Editing an antibody Fv against a DUF4174 protein

We start with an antibody Fv modelled against a DUF4174 domain-containing protein from Sphingobacteriaceae, sitting across several target loops and parts of the neighbouring helices. Nothing here is measured in a lab: every structure and every outcome is a computed prediction. Residues are numbered sequentially along each chain, not by an antibody scheme.

The starting design: VH: EVQLQESGPGLAKPSQTLSLTCSVTGSSITRGFWNWIRKFPGNKLEYMGYIFSNGDTEYNPSLKSQISITRDTSKNHYYLQLNSVTTEDTATYYCARTNKNGGLMDVWGTGTTVTVSS VL: DIVLTQSPASLPVSLGQRATISCRASKSDGDDFTSPVHWYQQKPGQPPKPLIYLASKLASGVPARFSGSGSGTDFTLNIHPVEEEDAATYYCQHDFGDDDTFGGGTKLEIK

The target: MNKLTLSILILIFSTLQSSAQQNNKREIWLFTPDADNASFITQKSALTDAAGLNERDLIVHEVVGVKANQTKFKKYKAAAKTFTFILIGKDGGEKLRSNQPISKEKLYRTVDDMPMRKSEMKRQKP

The predicted pose of the binder on its target:
């Protein structure tokens, strides 16, 4: 194996590793027409357990206002005039969608039932 | 009690601009979504667009080149303007409020009929 | 673009029976429709009146004989038992991104 062939293999491997690391967080996307929407307010109160969110690698995105965020509303297929909750797994797949608030208990159960999360919990150590 | 009432010309000629007013009482138009909808002969409904509490507007793409929705917050009125009308714009026009919590158009005006003919 | 197809277009029903009205969503790219569906009732000479929102929630003042169900692309409005005052045209409606559309309507008639 010459030096050129080894260098090409290293570049290809590094590119594949970078792509595999894109999804290191589970994402919660909250969509609302305005900040005083009742379901949005209720949902935010259910997401105050910073330790529980962090343990599950959950991050929260708040998208407030339809016209300023048209591209995101279209991309995530969020209804313009109502609240939308979306959970996206580490594989980039949509796992949960609701136009009503999701309780902390339902959120954590949904995440904790995922195969990748179960593996993480088995490896999780002090 | 929230009430909406449309007003307009009743008759228009092709190529004219149609102008309608929605008069709102019992709630401020600086809160929620304020919509225009029309019903054609044959009972088909078409959503036309809205003006939001902050003044932002969104329009049905099929109407985007013709439509304008504006407001006067001091009068608590909002308006529909439809340019270059044809006989196919003959309809009953409704204004309606969207409930901020569920996307439902929960309060409607009584409707105003506009006939477009030469 | 999203199209809402209602069926049937005309629904004759006897007093006391069940009326079932269907609303099916389709998108031009063939993907599943995820936006909520709302239902409205309209009688001649009156504006539309809200019945059901977010597929299944009753609007204020709507009697319990009205119910909504469904998810994905298929939604149903049920009226049971049908009463005389239920003779009307029924419309489904959705809010998808910045798109709104109505179904074609279903005229419920009392036999």
């Amino acid at each position: 194996m010459n030096k050129l062939t080894l260098s090409i293999l290293i570049l290809i491997f590094s590119t594949l590793q970078s792509s595999a690391q894109q999804n290191n967080k589970r994402e919660i996307w909250l969509f609302t027409p305005d900040a005083d929407n009742a379901s949005f307010i209720t949902q935010k109160s259910a997401l105050t357990d910073a330790a529980g969110l962090n343990e599950r690698d959950l991050i929260v995105h708040e998208v407030v206002g339809v016209k300023a965020n048209q591209t995101k509303f279209k991309k995530y297929k969020a209804a313009a005039k109502t609240f939308t909750f979306i959970l996206i797994g580490k594989d980039g797949g949509e796992k949960l969608r609701s136009n009503q608030p999701i309780s902390k208990e339902k959120l954590y159960r949904t995440v904790d039932d995922m195969p990748m999360r179960k593996s993480e919990m088995k490896r999780q150590k002090p | 009690e929230v009430q909406l009432q449309e007003s307009g010309p009743g008759l228009a000629k092709p190529s004219q601009t149609l102008s309608l007013t929605c008069s709102v009482t019992g709630s401020s138009i600086t809160r929620g979504f304020w919509n225009w909808i029309r019903k054609f002969p044959g009972n088909k409904l078409e959503y036309m667009g809205y003006i939001f509490s902050n003044g932002d507007t969104e329009y049905n793409p099929s109407l985007k080149s013709q439509i304008s929705i504006t407001r006067d917050t001091s009068k608590n009125h909002y308006y529909l303007q439809l340019n270059s009308v044809t006989t196919e714009d003959t309809a009953t026009y409704y204004c309606a409020r969207t409930n901020k919590n569920g996307g439902l158009m929960d309060v409607w005006g009584t409707g105003t009929t506009v006939t477009v003919s030469s | 673009d999203i199209v809402l197809t209602q069926s049937p277009a005309s629904l004759p029903v006897s007093l006391g029976q069940r009326a079932t009205i269907s609303c099916r969503a389709s998108k031009s790219d063939g993907d599943d429709f995820t936006s909520p569906v709302h239902w409205y009732q309209q009688k001649p000479g009156q504006p539309p009146k809200p019945l059901i929102y977010l597929a299944s929630k009753l609007a204020s003042g709507v009697p319990a004989r009205f119910s909504g169900s469904g998810s994905g692309t298929d939604f149903t409005l049920n009226i049971h038992p049908v009463e005389e005052e239920d003779a009307a045209t029924y419309y489904c409606q959705h809010d998808f991104g910045d798109d709104d559309t109505f179904g074609g309507g279903t005229k419920l008639e009392i036999k």

Target Lys81 lies between the antibody chains, among VH Phe33, Asn35, Tyr47, Tyr50 and Thr98 and VL Asp95 and Asp100. Around it, VH meets the target's stretch from Pro33 to Ala38, while VL reaches target Lys74, Lys77, Asn99 and Gln100.

Our first mutant is VH N35D, in CDR-H1, and predicted affinity is greatly improved. Asparagine hydrogen-bonds to target Lys81; aspartate, nearly the same shape, forms a salt bridge, probably compensating the enclosed positive charge better. CDR-H3 also gains contacts with target Asp34, Asn37 and Thr82. This becomes the current lead, and we carry edits forward only when they improve on it.

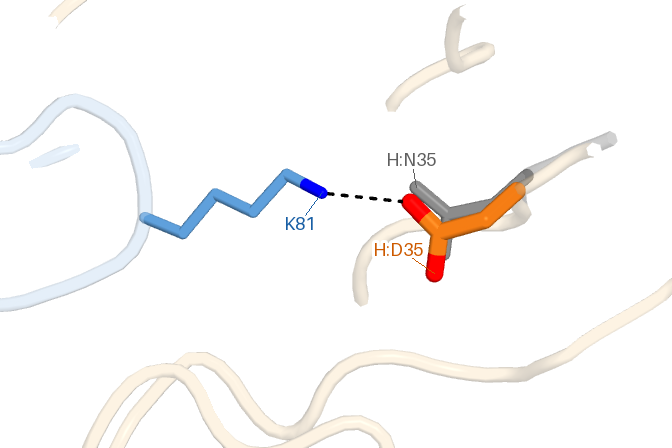
VH N35D beside target Lys81, with the old side chain gray, the new one orange and the target blue. These views use one predicted model apiece and draw its polar contacts as dashes; some don't hold up in repeat predictions, and the text doesn't count them.

With VH T98W, in CDR-H3, computed binding comes out far weaker than for the current lead. Threonine rests against target Lys81, and with tryptophan the complex cannot be placed reliably. The large ring plausibly overcrowds the lysine's surroundings.

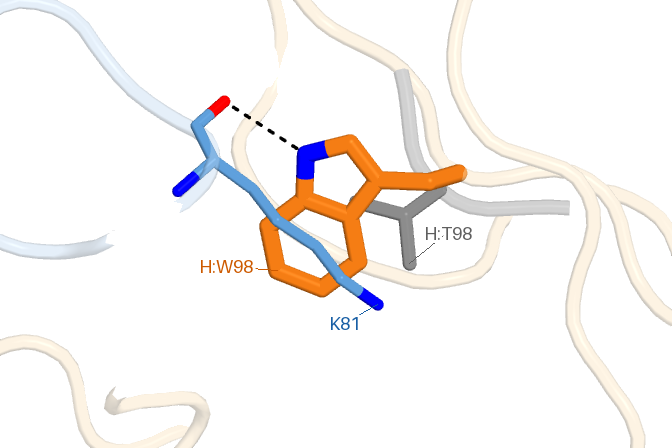
VH T98W beside target Lys81.

With VH Y50K in place, in CDR-H2, the binder is predicted to underperform the current lead badly. Tyrosine lies against target Lys81, whereas the mutant has no dependable bound arrangement. Trading an aromatic wall for a positive charge next to another lysine is the likely cost.

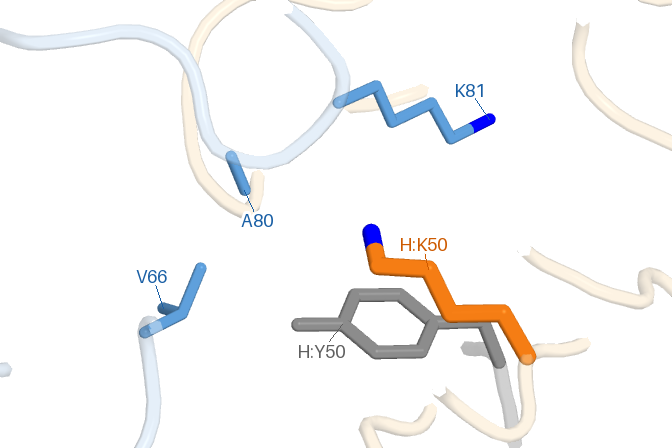
VH Y50K with target Val66, Ala80 and Lys81.

Introducing VL K57H, in CDR-L2, keeps predicted affinity about where it is. Lysine leans on target Gln100, histidine only grazes it, and VL Pro36 loses its packing against target Ala79. This edge seems tolerant of some loosening.

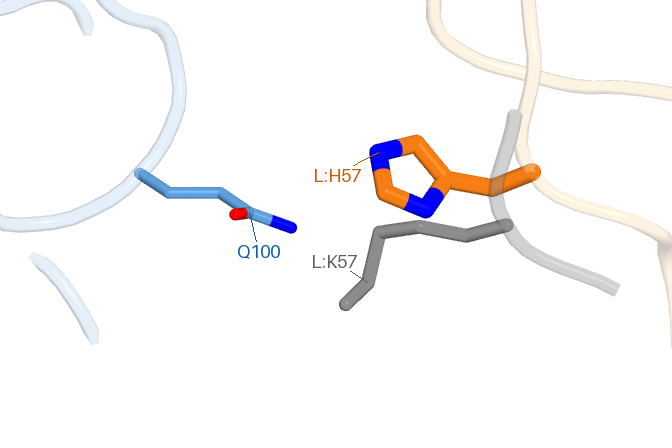
VL K57H beside target Gln100.

Carrying VH F52L, in CDR-H2, the Fv is expected to bind far more weakly than the current lead. Phenylalanine covers target Pro33 and Asp34; leucine yields no trustworthy complex. Flat aromatic rings stack well on proline, so hydrophobicity alone may not be enough.

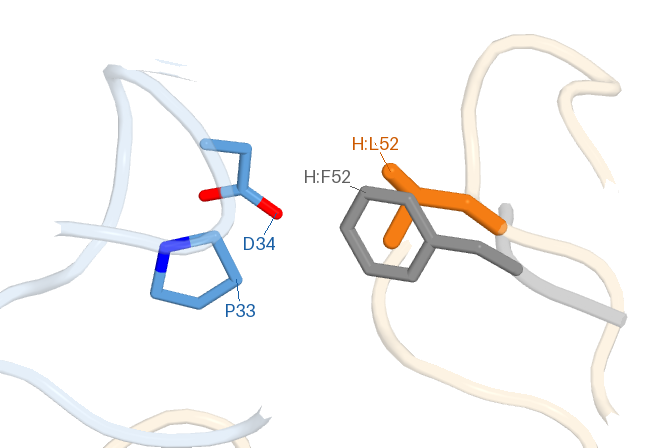
VH F52L with target Pro33 and Asp34.

After VL S35G, in CDR-L1, modelled affinity is improved. Neither residue holds a steady contact with the target, but VH Thr98 gains a hydrogen bond to target Lys81, and VL Leu54 settles against target Gln100. Glycine's backbone freedom may let the interface adjust indirectly. This edit joins VH N35D in the current lead.

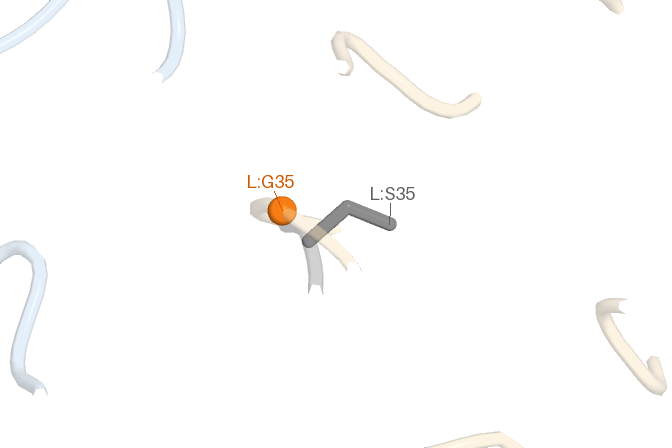
VL S35G, with no target residue near enough to draw.

With VL F96Y, in CDR-L3, predicted binding comes out about equal to the current lead. Both rings rest on target Lys77, and the added hydroxyl brings no evident benefit.

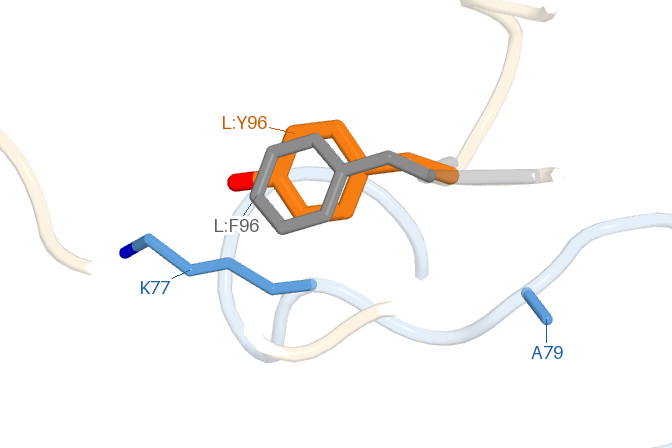
VL F96Y with target Lys77 and Ala79.

With VH G103D/VL G97M in place, in CDR-H3 and CDR-L3, the modelled binder underperforms the current lead. VH Gly103 skims target Lys81 and Thr82, the aspartate only Thr82. VL Met97 packs against target Val66, Gln70 and Lys74 but lacks glycine's backbone hydrogen bond to target Ala78. VH Lys100 also loses its salt bridges to target Asp34 and Asp36. Those losses may outweigh the new packing, though we cannot blame either edit alone.

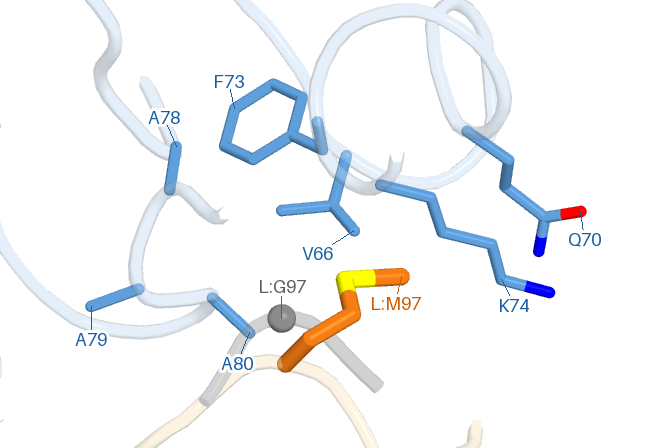
VL G97M among target residues including Val66, Gln70, Lys74 and Ala78.

Introducing VL P36T, in CDR-L1, sharply lowers predicted affinity. Proline nestles against target Ala79 and Asn99, while threonine hardly reaches the latter. The ring probably supplies both a snug surface and a restrained backbone.

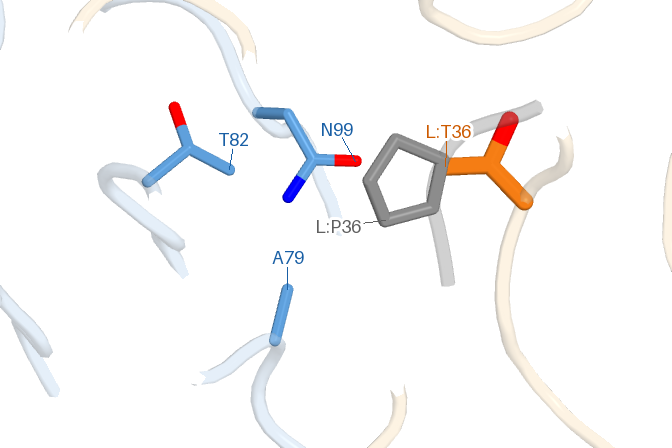
VL P36T with target Ala79, Thr82 and Asn99.

Carrying VH G102E/VL D95Y, in CDR-H3 and CDR-L3, the Fv is expected to be a weaker binder than the current lead. VH Gly102's backbone hydrogen bond to target Thr82 fades to a glancing contact, and VH Lys100 loses its own bond there. VL Tyr95 still lies against target Ala79 and Lys81, but without aspartate's hydrogen bonds to the backbone of target Ala80 and Lys81. Lost polar pairing from either edit could explain the result.

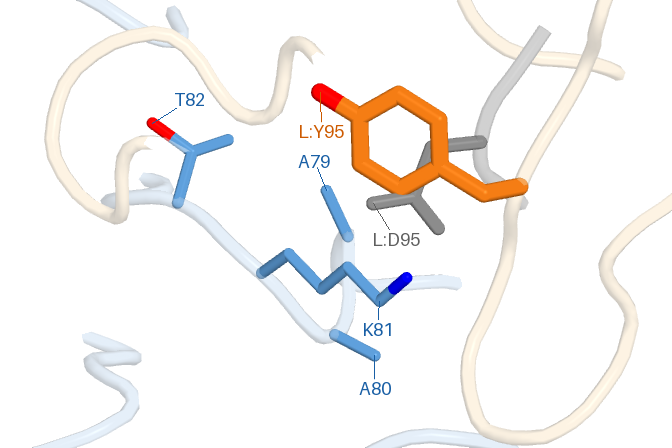
VL D95Y with target Ala79, Ala80, Lys81 and Thr82.

After VL D98E, in CDR-L3, computed affinity is essentially unchanged. Aspartate's salt bridge to target Lys74 dwindles to a light touch, while VL Asp31 gains a bridge to target Lys77. These may offset each other, or the original bridge may be worth little.

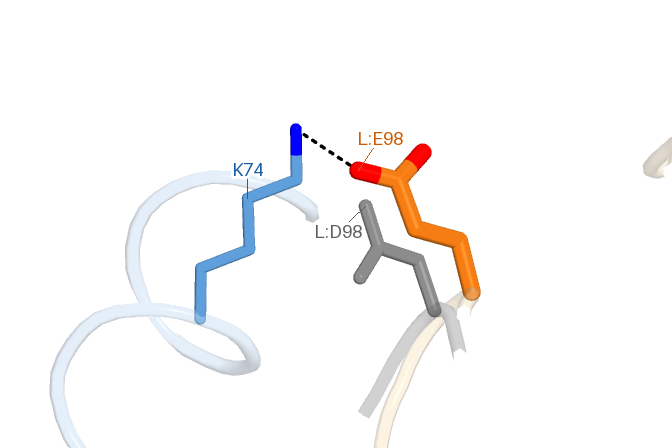
VL D98E beside target Lys74.

With VH T57V/VL D98E, predicted binding comes out level with the current lead. In CDR-H2, valine keeps threonine's hydrogen bond to target Lys67, understandably, since it comes from the antibody backbone. VL Glu98 again gives up the bridge to target Lys74, this time brushing target Gln70.

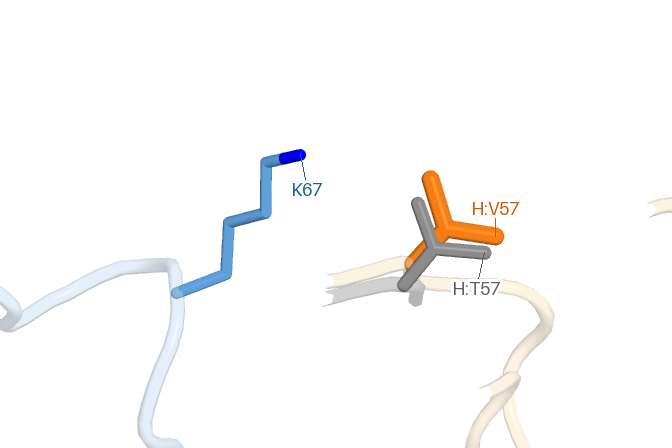
VH T57V beside target Lys67.

With VH N99D/VL P36N in place, the binder is predicted to fall far short of the current lead. VH residue 99, in CDR-H3, scarcely meets target Lys81 either way. VL Asn36 trades proline's packing for a hydrogen bond to target Asn99, and CDR-H3 loses contacts with target Asp34, Asn37 and Thr82 while picking up Ala38. Given VL P36T, we might suspect the missing proline, but this pair does not isolate it.

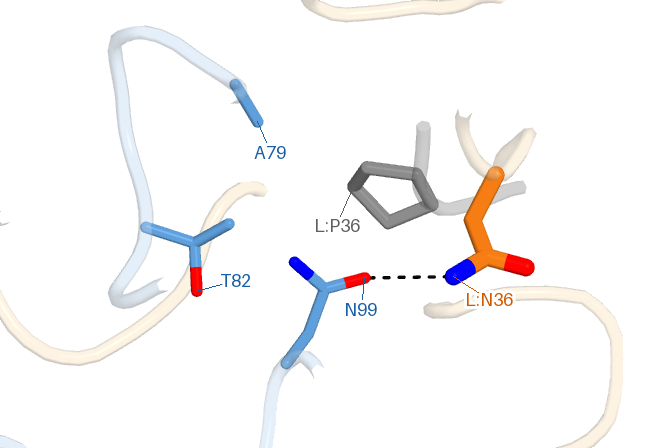
VL P36N with target Ala79, Thr82 and Asn99.

Introducing VH Y50D lowers modelled affinity. A salt bridge to target Lys81 replaces tyrosine's packing, but hydrogen bonds from VH Thr98 to that lysine and from VL Gly97 to target Ala78 disappear. Since both charges fare worse here, the ring's shape seems to matter more than another ion pair.

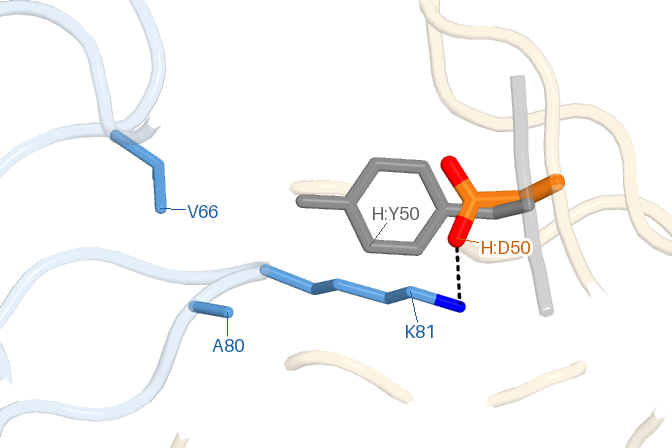
VH Y50D with target Val66, Ala80 and Lys81.

Carrying VL D98Q, the Fv is expected to bind much like the current lead. Neutral glutamine only skims target Gln70 and Lys74, which suggests that aspartate's salt bridge is dispensable.

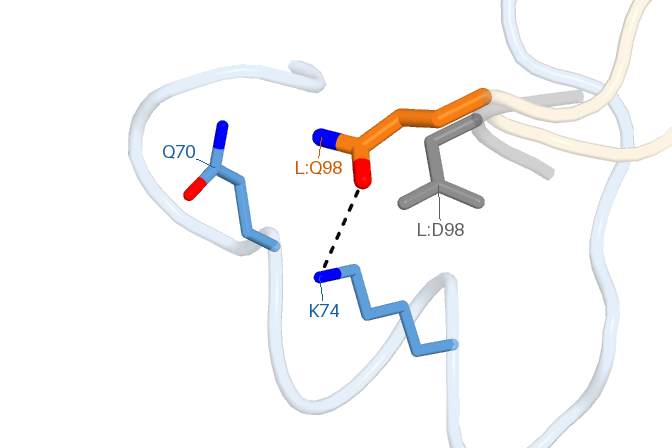
VL D98Q with target Gln70 and Lys74.

After VL F96Y/D98L, predicted affinity is improved. Leucine exchanges the salt bridge for packing against target Gln70, Phe73 and Lys74, and VH Glu58 gains packing with target Val66 and Gln70. VL Tyr96 eases away from target Lys77, just grazing it and Ala78. Because F96Y alone is neutral, leucine's nonpolar fit against the helix probably supplies the gain, although we never see it without the tyrosine. Both edits enter the current lead.

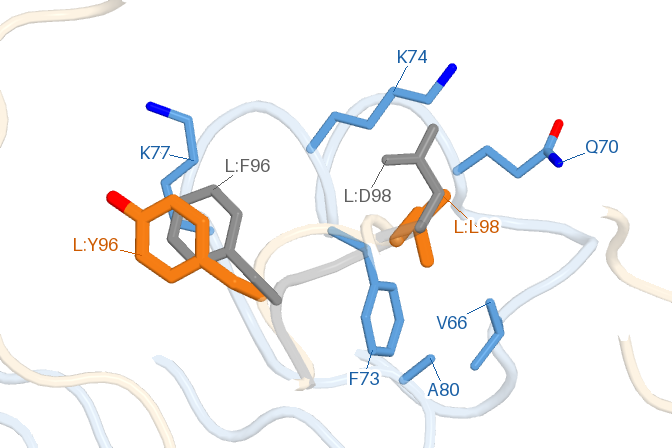
VL F96Y/D98L among target residues including Gln70, Phe73, Lys74 and Lys77.

With VH F33T, in CDR-H1, computed binding comes out weaker than for the current lead. Phenylalanine spans target Pro33 and Lys81; threonine keeps only the lysine, apparently too short to reach the proline.

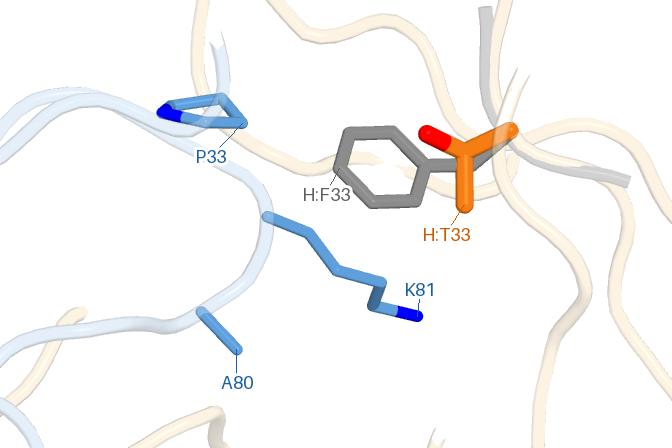
VH F33T with target Pro33, Ala80 and Lys81.

The best design overall therefore carries VH N35D and VL S35G/F96Y/D98L. Its interface is modelled with confidence, and its predicted binding is far better than at the start.

The final design: VH: EVQLQESGPGLAKPSQTLSLTCSVTGSSITRGFWDWIRKFPGNKLEYMGYIFSNGDTEYNPSLKSQISITRDTSKNHYYLQLNSVTTEDTATYYCARTNKNGGLMDVWGTGTTVTVSS VL: DIVLTQSPASLPVSLGQRATISCRASKSDGDDFTGPVHWYQQKPGQPPKPLIYLASKLASGVPARFSGSGSGTDFTLNIHPVEEEDAATYYCQHDYGLDDTFGGGTKLEIK

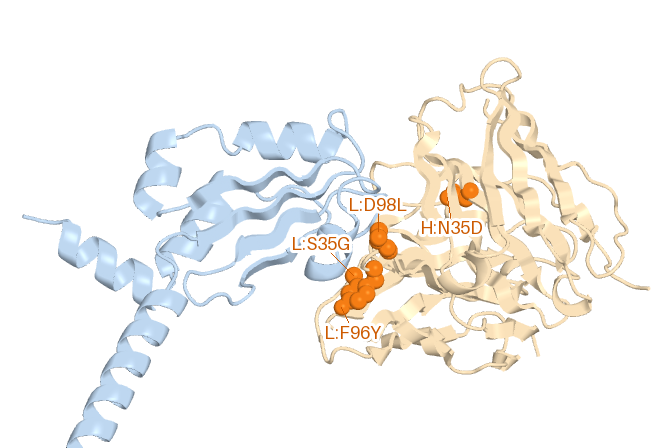
The final complex, with the target pale blue, the binder pale orange and side chains that differ from the start as orange spheres.

So what does this target want? The predictions favor enclosing target Lys81 with acids at VH 35 and VL 100, a small polar residue at VH 98, and aromatic rings at VH 33, 47 and 50. They favor phenylalanines at VH 33 and 52 against target Pro33, and leucine at VL 98, alongside VL Tyr96, against the helix bearing target Phe73. In CDR-L1 they prefer Gly35 and Pro36, perhaps for loop shape, since neither holds a steady target contact in the final model.

They argue against bulk at VH 98, either charge at VH 50, smaller side chains over target Pro33, and replacing VL Pro36. More tentatively, because those edits come in pairs, they favor preserving the hydrogen bonds that VL Asp95, VL Gly97 and VH Gly102 make along the target loop from Ala78 to Thr82.